Interviewer: The target is a SiaC family regulatory phosphoprotein domain-containing protein from Microscilla.

Target sequence: MDSLLIKREKYTPYVSFDVNTRVFNIEGESYSDDSDTFYQPITKWLKSYLATNKKSVTLNFKLKYFNTRSSRAFFEILELLEEHVIHKNTKVIVNWYTNVKDVDIIEDGENYKDSFDHLSFNILSQHLV

Starting nanobody, numbered sequentially: QVQLVESGGGVVQTGDSLMLSCTVSGHSLSRYPAGWFRQTPRKQREFVAAISPRSDKTIYGNSVKGRFTVSRDNAKNMVYLRMNSLKPEDTAVYFCAVFVFMRGRVPRPEDALYWGQGTQVTVSS

Structure prediction before any mutation:
Amino acid sequence: MDSLLIKREKYTPYVSFDVNTRVFNIEGESYSDDSDTFYQPITKWLKSYLATNKKSVTLNFKLKYFNTRSSRAFFEILELLEEHVIHKNTKVIVNWYTNVKDVDIIEDGENYKDSFDHLSFNILSQHLV
Amino acid sequence: QVQLVESGGGVVQTGDSLMLSCTVSGHSLSRYPAGWFRQTPRKQREFVAAISPRSDKTIYGNSVKGRFTVSRDNAKNMVYLRMNSLKPEDTAVYFCAVFVFMRGRVPRPEDALYWGQGTQVTVSS
């Protein structure tokens, strides 16, 4: 199955889910009013990929800003990954990159981490490019 | 599709109590924080109260603290706002809201995932 690549646009992030490296990236800003439409094909792709995958996956979030609809979409993505860990006995690493001054993004990362006991969820404070 | 429907609004006197209810359909409330905002004409929505999914944490706006109580019944998929010692300043349209996460800061309108249609509360002096 082909890798998923979505270019960054004004209201939507860069998305790169590479099947060869198994490194998945969501990067930039996500505040489209139509975020559900943007994320639906991403979650559909991920369901298809995880149906046959037995190897480890790394997911990186490198977000400067996101709205509430995007936050719900990230929750769904993480639910899929956690179910994959549980049912396939695989390892999924999630890296949540933050700027040290962005209290909301840090707090959201902590909330995601606390919600998913079976994910290796790392909150990494650094400057976002 | 998700719907939030408020009920319990009406006209009351200064000093009265009133209970608002919010029924959520099309979405399980049990994993999500929920709460209340209010709005008067020509003003932005003001935060009133929020409650965590398991009711172990509540946040109140300064103007209602000590007078209002937010609660929930996850089995009925409902959120409540008990309003005591009502003042004319409490006159507003009250909106139910659902959030993704409970944060340490006071919720803003853009933090809401879903909104109700609103119910009018009028407090006569």

Designer: All structures and outcomes here come from computational prediction rather than measurement, and real binding may differ.

Interviewer: Do P to V at position 53 and F to L at position 101 together improve recognition of the target?

Designer: Yes, predicted recognition improves greatly, making this candidate the current lead. In CDR2, V53 rests against the target's D114, where proline had no steady contact. In CDR3, L101 keeps the target's N111 and Y112 but trades F75 for F66 and D108, perhaps because a branched side chain fits better there. The binder's R31 and R54 also gain contacts with the target's S115 and D114, respectively, while contacts with its T68 are lost. Neither replacement can take sole credit.

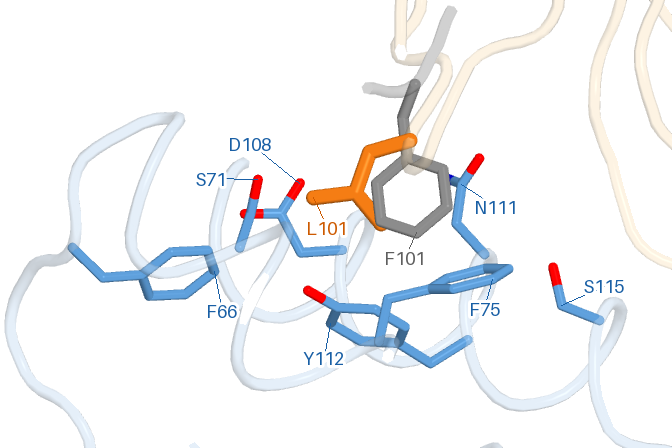
F to L at position 101, with the old side chain gray, the new one orange, and target residues including F66, D108, N111 and Y112 blue. These views use one predicted model apiece and draw its polar contacts as dashes; a bond that most other predictions lack is treated as absent in the text.

Interviewer: With M to E at position 102, would the binder hold on more firmly?

Designer: No, less firmly in the model, so the lead stands. The backbone of M102 hydrogen-bonds to the target's N111, whereas glutamate lies against T68 and bonds to S71. The binder's V100 also loses the target's S71, R72 and Y112. The new polar contact may pull CDR3 out of place, at a cost that gains elsewhere don't cover.

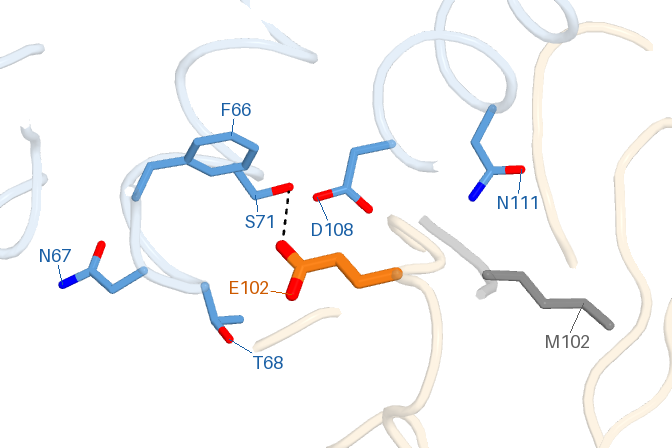
M to E at position 102, with target residues T68, S71 and N111.

Interviewer: Tell me plainly whether R to K at position 31 with V to K at position 53 helps or harms.

Designer: It harms predicted binding badly, and is dropped. R31, in CDR1, lies against the target's F75, S115 and F116 and forms salt bridges with E79, E82 and E83. Lysine keeps the E82 bridge and hydrogen bonding to S115, but loses the rest. K53 still touches the target's D114 and adds a bond to S115. This candidate alone can't assign the blame.

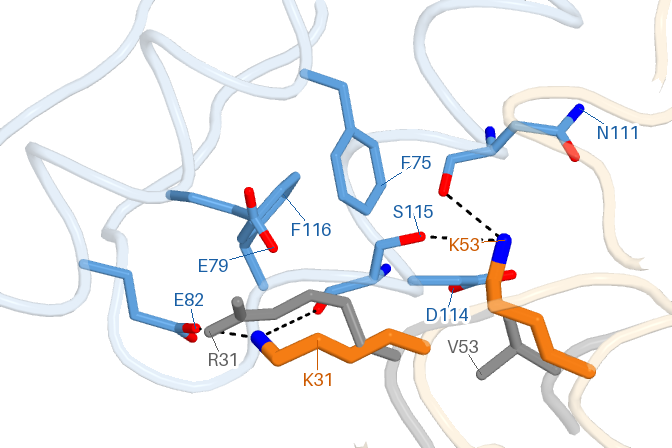
R to K at position 31 and V to K at position 53, with target residues F75, E82, D114 and S115.

Interviewer: Gain, loss or no change from R to K at position 31 alone?

Designer: No real change is predicted, so the lead keeps arginine. Lysine retains the target's F75, E82 and S115, and the binder's H27 picks up a hydrogen bond to E79. Arginine's wider network seems dispensable, which points to K53, or the combination, as the earlier problem.

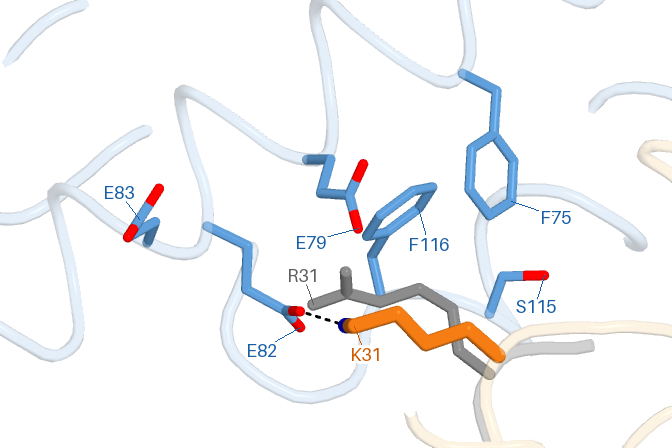
R to K at position 31, with target residues F75, E79, E82, E83 and S115.

Interviewer: Does R to N at position 103 improve recognition?

Designer: No, predicted recognition is essentially unaffected, and arginine stays. This CDR3 residue gives up contact with the target's D104 and a salt bridge to D108, settling against E107 instead. Despite the acidic surroundings, a positive charge appears optional.

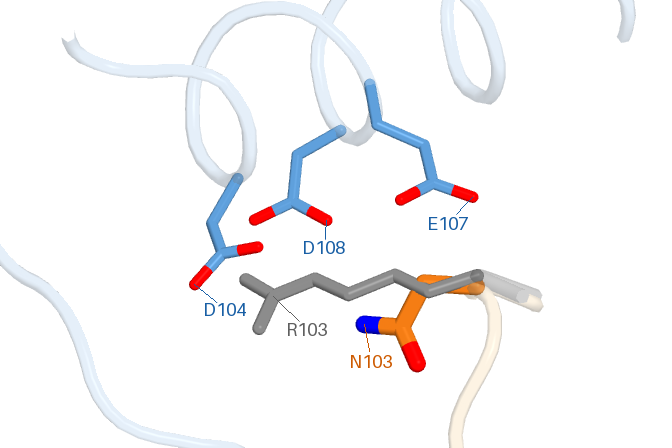
R to N at position 103, with target residues D104, E107 and D108.

Interviewer: Would G to L at position 104 give a firmer hold?

Designer: No, the modelled hold is about the same, so glycine remains. Both residues bond to the target's E107 through their backbone. Leucine also leans on E107, but a hydrophobic side chain probably earns little beside a charged one.

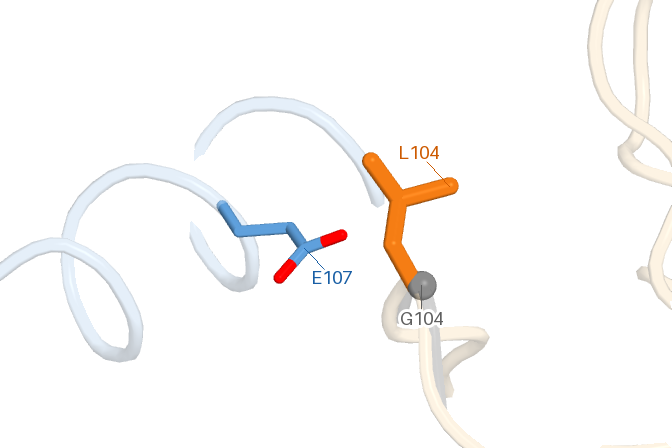
G to L at position 104, with target residue E107.

Interviewer: Does L to I at position 113 help or harm?

Designer: Neither, really, in the prediction, and it isn't kept. Near the end of CDR3, either isomer sits against the target's R72, whose long side chain offers a nonpolar stretch. The binder's V100 loses touch with the target's Y112 at no evident cost.

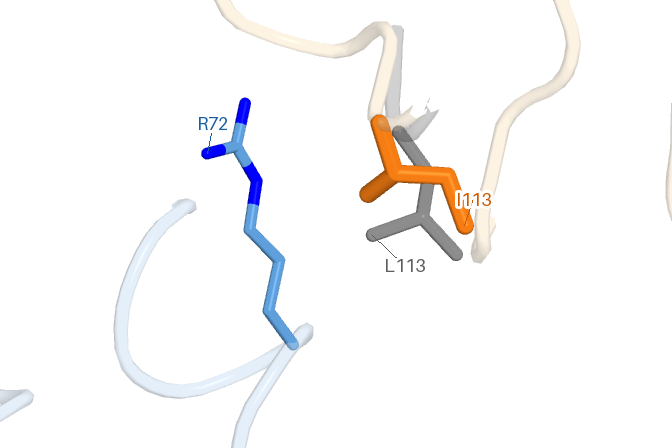
L to I at position 113, with target residue R72.

Interviewer: Gain, loss or no change from R to K at position 103?

Designer: No computed change to speak of, so the lead stays. Lysine preserves the salt bridge to the target's D108 and lets go of D104. As with asparagine, this position looks tolerant.

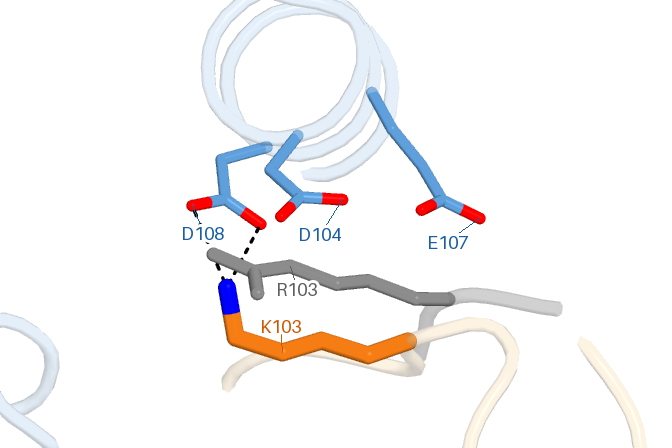
R to K at position 103, with target residues D104, E107 and D108.

Interviewer: Is recognition better with A to D at position 112?

Designer: No, it is predicted to worsen, and alanine stays. Both residues hydrogen-bond to the target's R72 through the CDR3 backbone. An acid might seem a natural partner for that arginine, but no salt bridge appears. The unchanged contacts don't explain the loss.

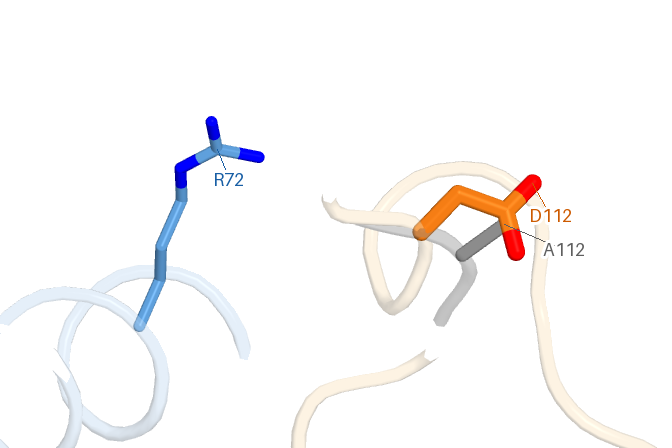
A to D at position 112, with target residue R72.

Interviewer: Would the binder grip more firmly with P to Y at position 33?

Designer: No, about as firmly in the model, so we keep proline. In CDR1, it only grazes the target's N111, while tyrosine lies against that residue and bonds to its backbone. However, the binder's V53 loses the target's D114, and V100 loses Y112, so the changes may cancel.

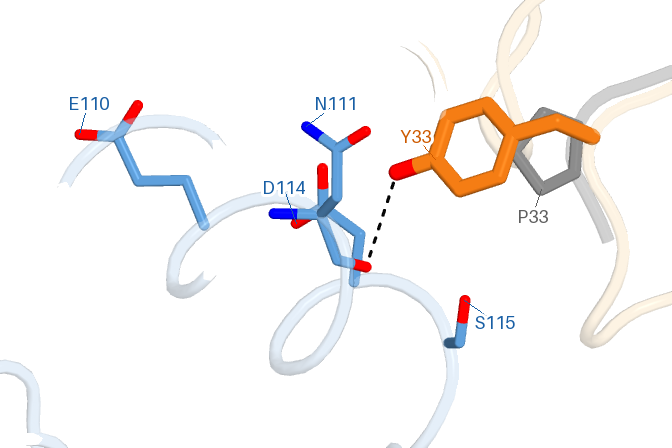
P to Y at position 33, with target residues N111, D114 and S115.

Interviewer: Plainly, does V to Y at position 53 help or harm?

Designer: It harms predicted binding, so valine stays. Tyrosine swaps valine's packing on the target's D114 for a bond to its backbone. The binder's R31 comes away from the target's S115, R54 also trades packing on D114 for a hydrogen bond, and contacts with T68 return. That undoes several of the first candidate's changes, suggesting the bulky ring shifts the binder's seating.

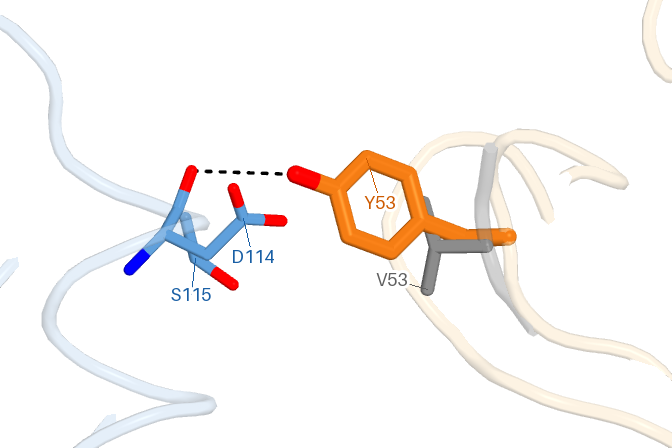
V to Y at position 53, with the old binder laid onto the new pose and target residues D114 and S115.

Interviewer: And P to A at position 33: gain, loss or no change?

Designer: No change is expected, and the lead is retained. Alanine has no steady target contact, and the binder's V100 slips off the target's S71. With small and large residues both tolerated, position 33 seems to contribute little.

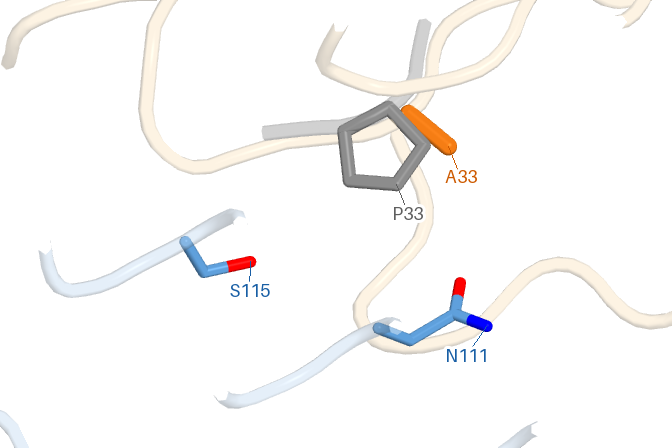
P to A at position 33, with target residues N111 and S115.

Interviewer: Do R to Q at position 31 and L to I at position 113 improve recognition?

Designer: No, predicted recognition worsens, and both are set aside. Glutamine hydrogen-bonds to the target's E82 and S115, but has no salt bridges and loses the packing on F75 and F116. I113 still meets the target's R72 and is neutral alone, so the lost charge or packing at 31 is the likelier cause.

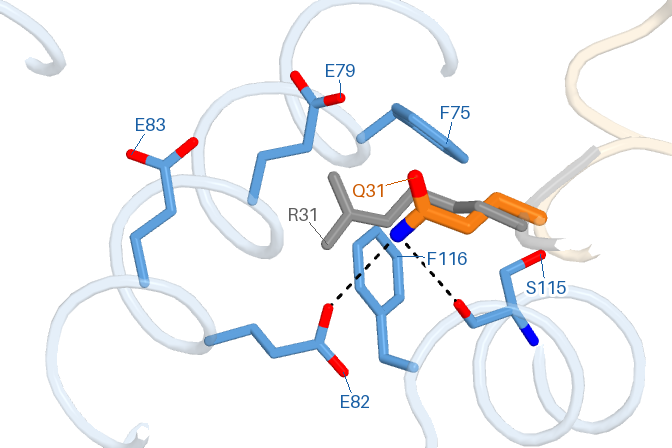
R to Q at position 31, with target residues F75, E79, E82, E83 and S115.

Interviewer: Would R to T at position 31 with D to V at position 111 tighten the hold?

Designer: No, the modelled hold weakens, so the lead is unchanged. Threonine keeps the target's F75 and the backbone bond to S115, but reaches none of the glutamates. In CDR3, V111 only brushes the target's T68 and R72, as aspartate does. The result fits a preference for positive charge at 31, though removing the acid at 111 may also matter.

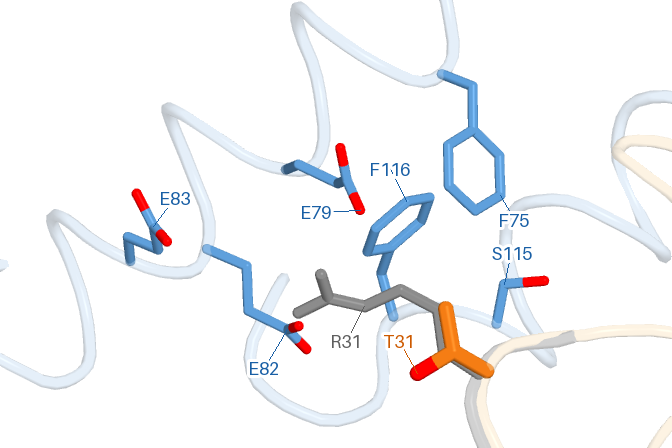
R to T at position 31, with target residues F75, E79, E82, E83 and S115.

Interviewer: Help or harm from M to N at position 102 with R to N at position 103?

Designer: Severe harm to predicted binding, so neither is kept. Like glutamate earlier, N102 loses the backbone bond to the target's N111 and turns to S71. N103 exchanges the salt bridge for hydrogen bonds to the target's D104, E107 and D108. Meanwhile, the binder's L101 loses the target's F66 and D108, and V100 loses Y112. Since N103 alone is neutral, I suspect position 102, or the pairing, disturbs the loop's packing.

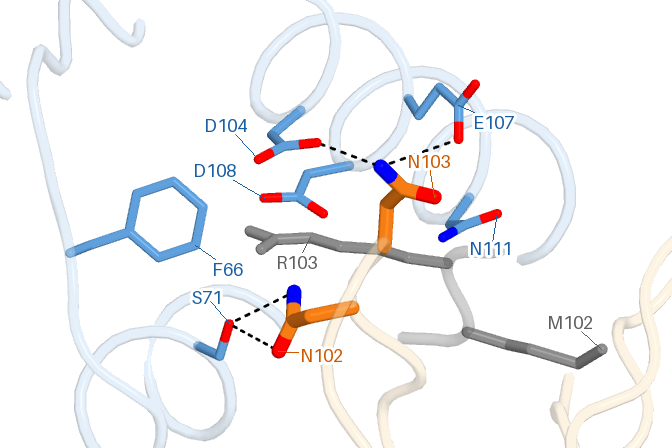
M to N at position 102 and R to N at position 103, with target residues S71, D104, E107, D108 and N111.

Interviewer: Gain, loss or no change from H to R at position 27 with Y to V at position 32?

Designer: A predicted loss, so CDR1 stays as it is. H27 skims the target's E79, and arginine merely skims E83. V32 still touches the target's F75, though it may cover that ring less well than tyrosine does. The contacts don't settle which replacement is responsible.

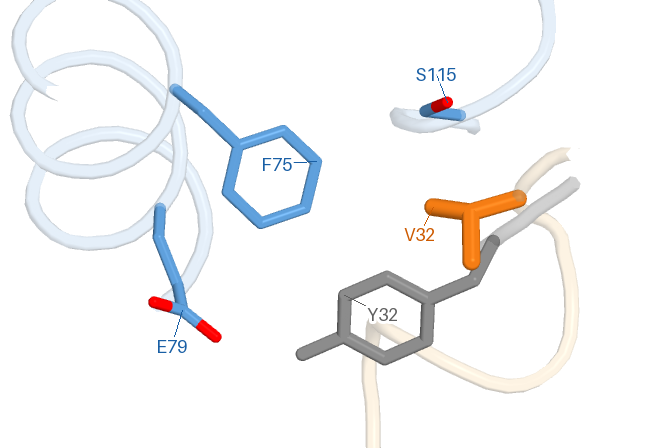
Y to V at position 32, with target residues F75, E79 and S115.

Interviewer: Does D to E at position 111 improve recognition?

Designer: Yes, predicted recognition improves, and this becomes the current lead. Both acids make only faint contact with the target's T68 and R72, so the contacts offer no clear explanation. The longer side chain might place its charge more favorably near R72, but that is conjecture.

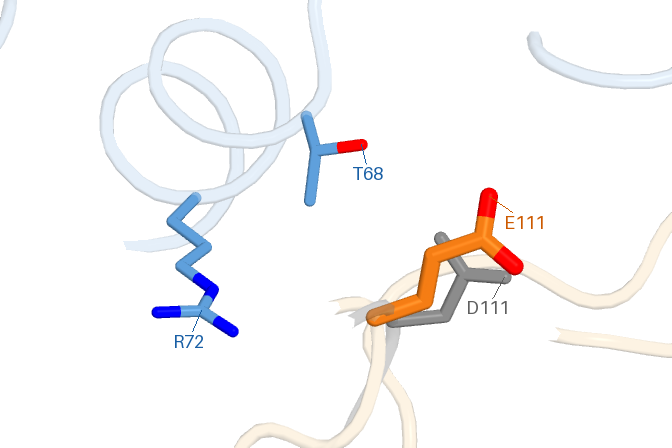
D to E at position 111, with target residues T68 and R72.

Interviewer: Which design is best overall?

Designer: That one, carrying P to V at position 53, F to L at position 101 and D to E at position 111. It is predicted to bind far better than the starting nanobody, with a confidently modelled interface.

Final sequence: QVQLVESGGGVVQTGDSLMLSCTVSGHSLSRYPAGWFRQTPRKQREFVAAISVRSDKTIYGNSVKGRFTVSRDNAKNMVYLRMNSLKPEDTAVYFCAVFVLMRGRVPRPEEALYWGQGTQVTVSS

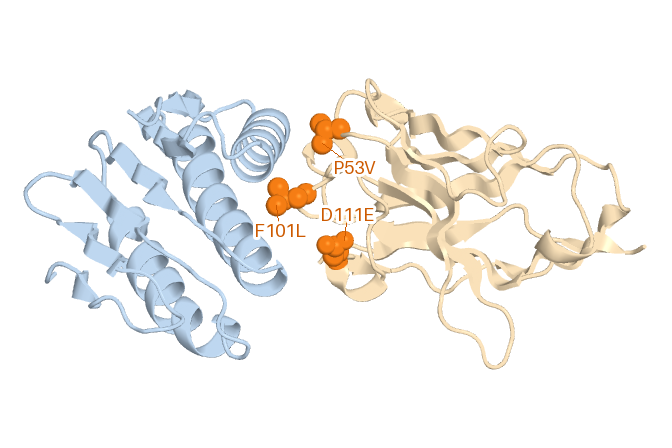
The final complex, with the target pale blue, the binder pale orange, and side chains that differ from the start as orange spheres.

Interviewer: What does this target want from a binder?

Designer: The predictions favor a hydrophobic CDR3 center on a largely helical surface. The binder's V100 covers the target's S71, R72, F75 and Y112, while L101 meets F66, D108, N111 and Y112. Methionine is favored at 102, with its backbone bonded to the target's N111. Near the target's R72, the preferences are glutamate at 111, alanine at 112, and leucine or isoleucine at 113.

Outside CDR3, they favor arginine or lysine at 31, facing the target's glutamates around E82, and probably tyrosine at 32, against its F75. Compact V53 suits the target's D114, with the binder's R54 forming salt bridges to D114 and D117.

Positions 33, 103 and 104 tolerate the single replacements tried, without predicted gain. The predictions discourage tyrosine at 53, glutamate at 102 and aspartate at 112. Less certainly, since they appear only in pairs, they also discourage lysine at 53, asparagine at 102 and uncharged residues at 31.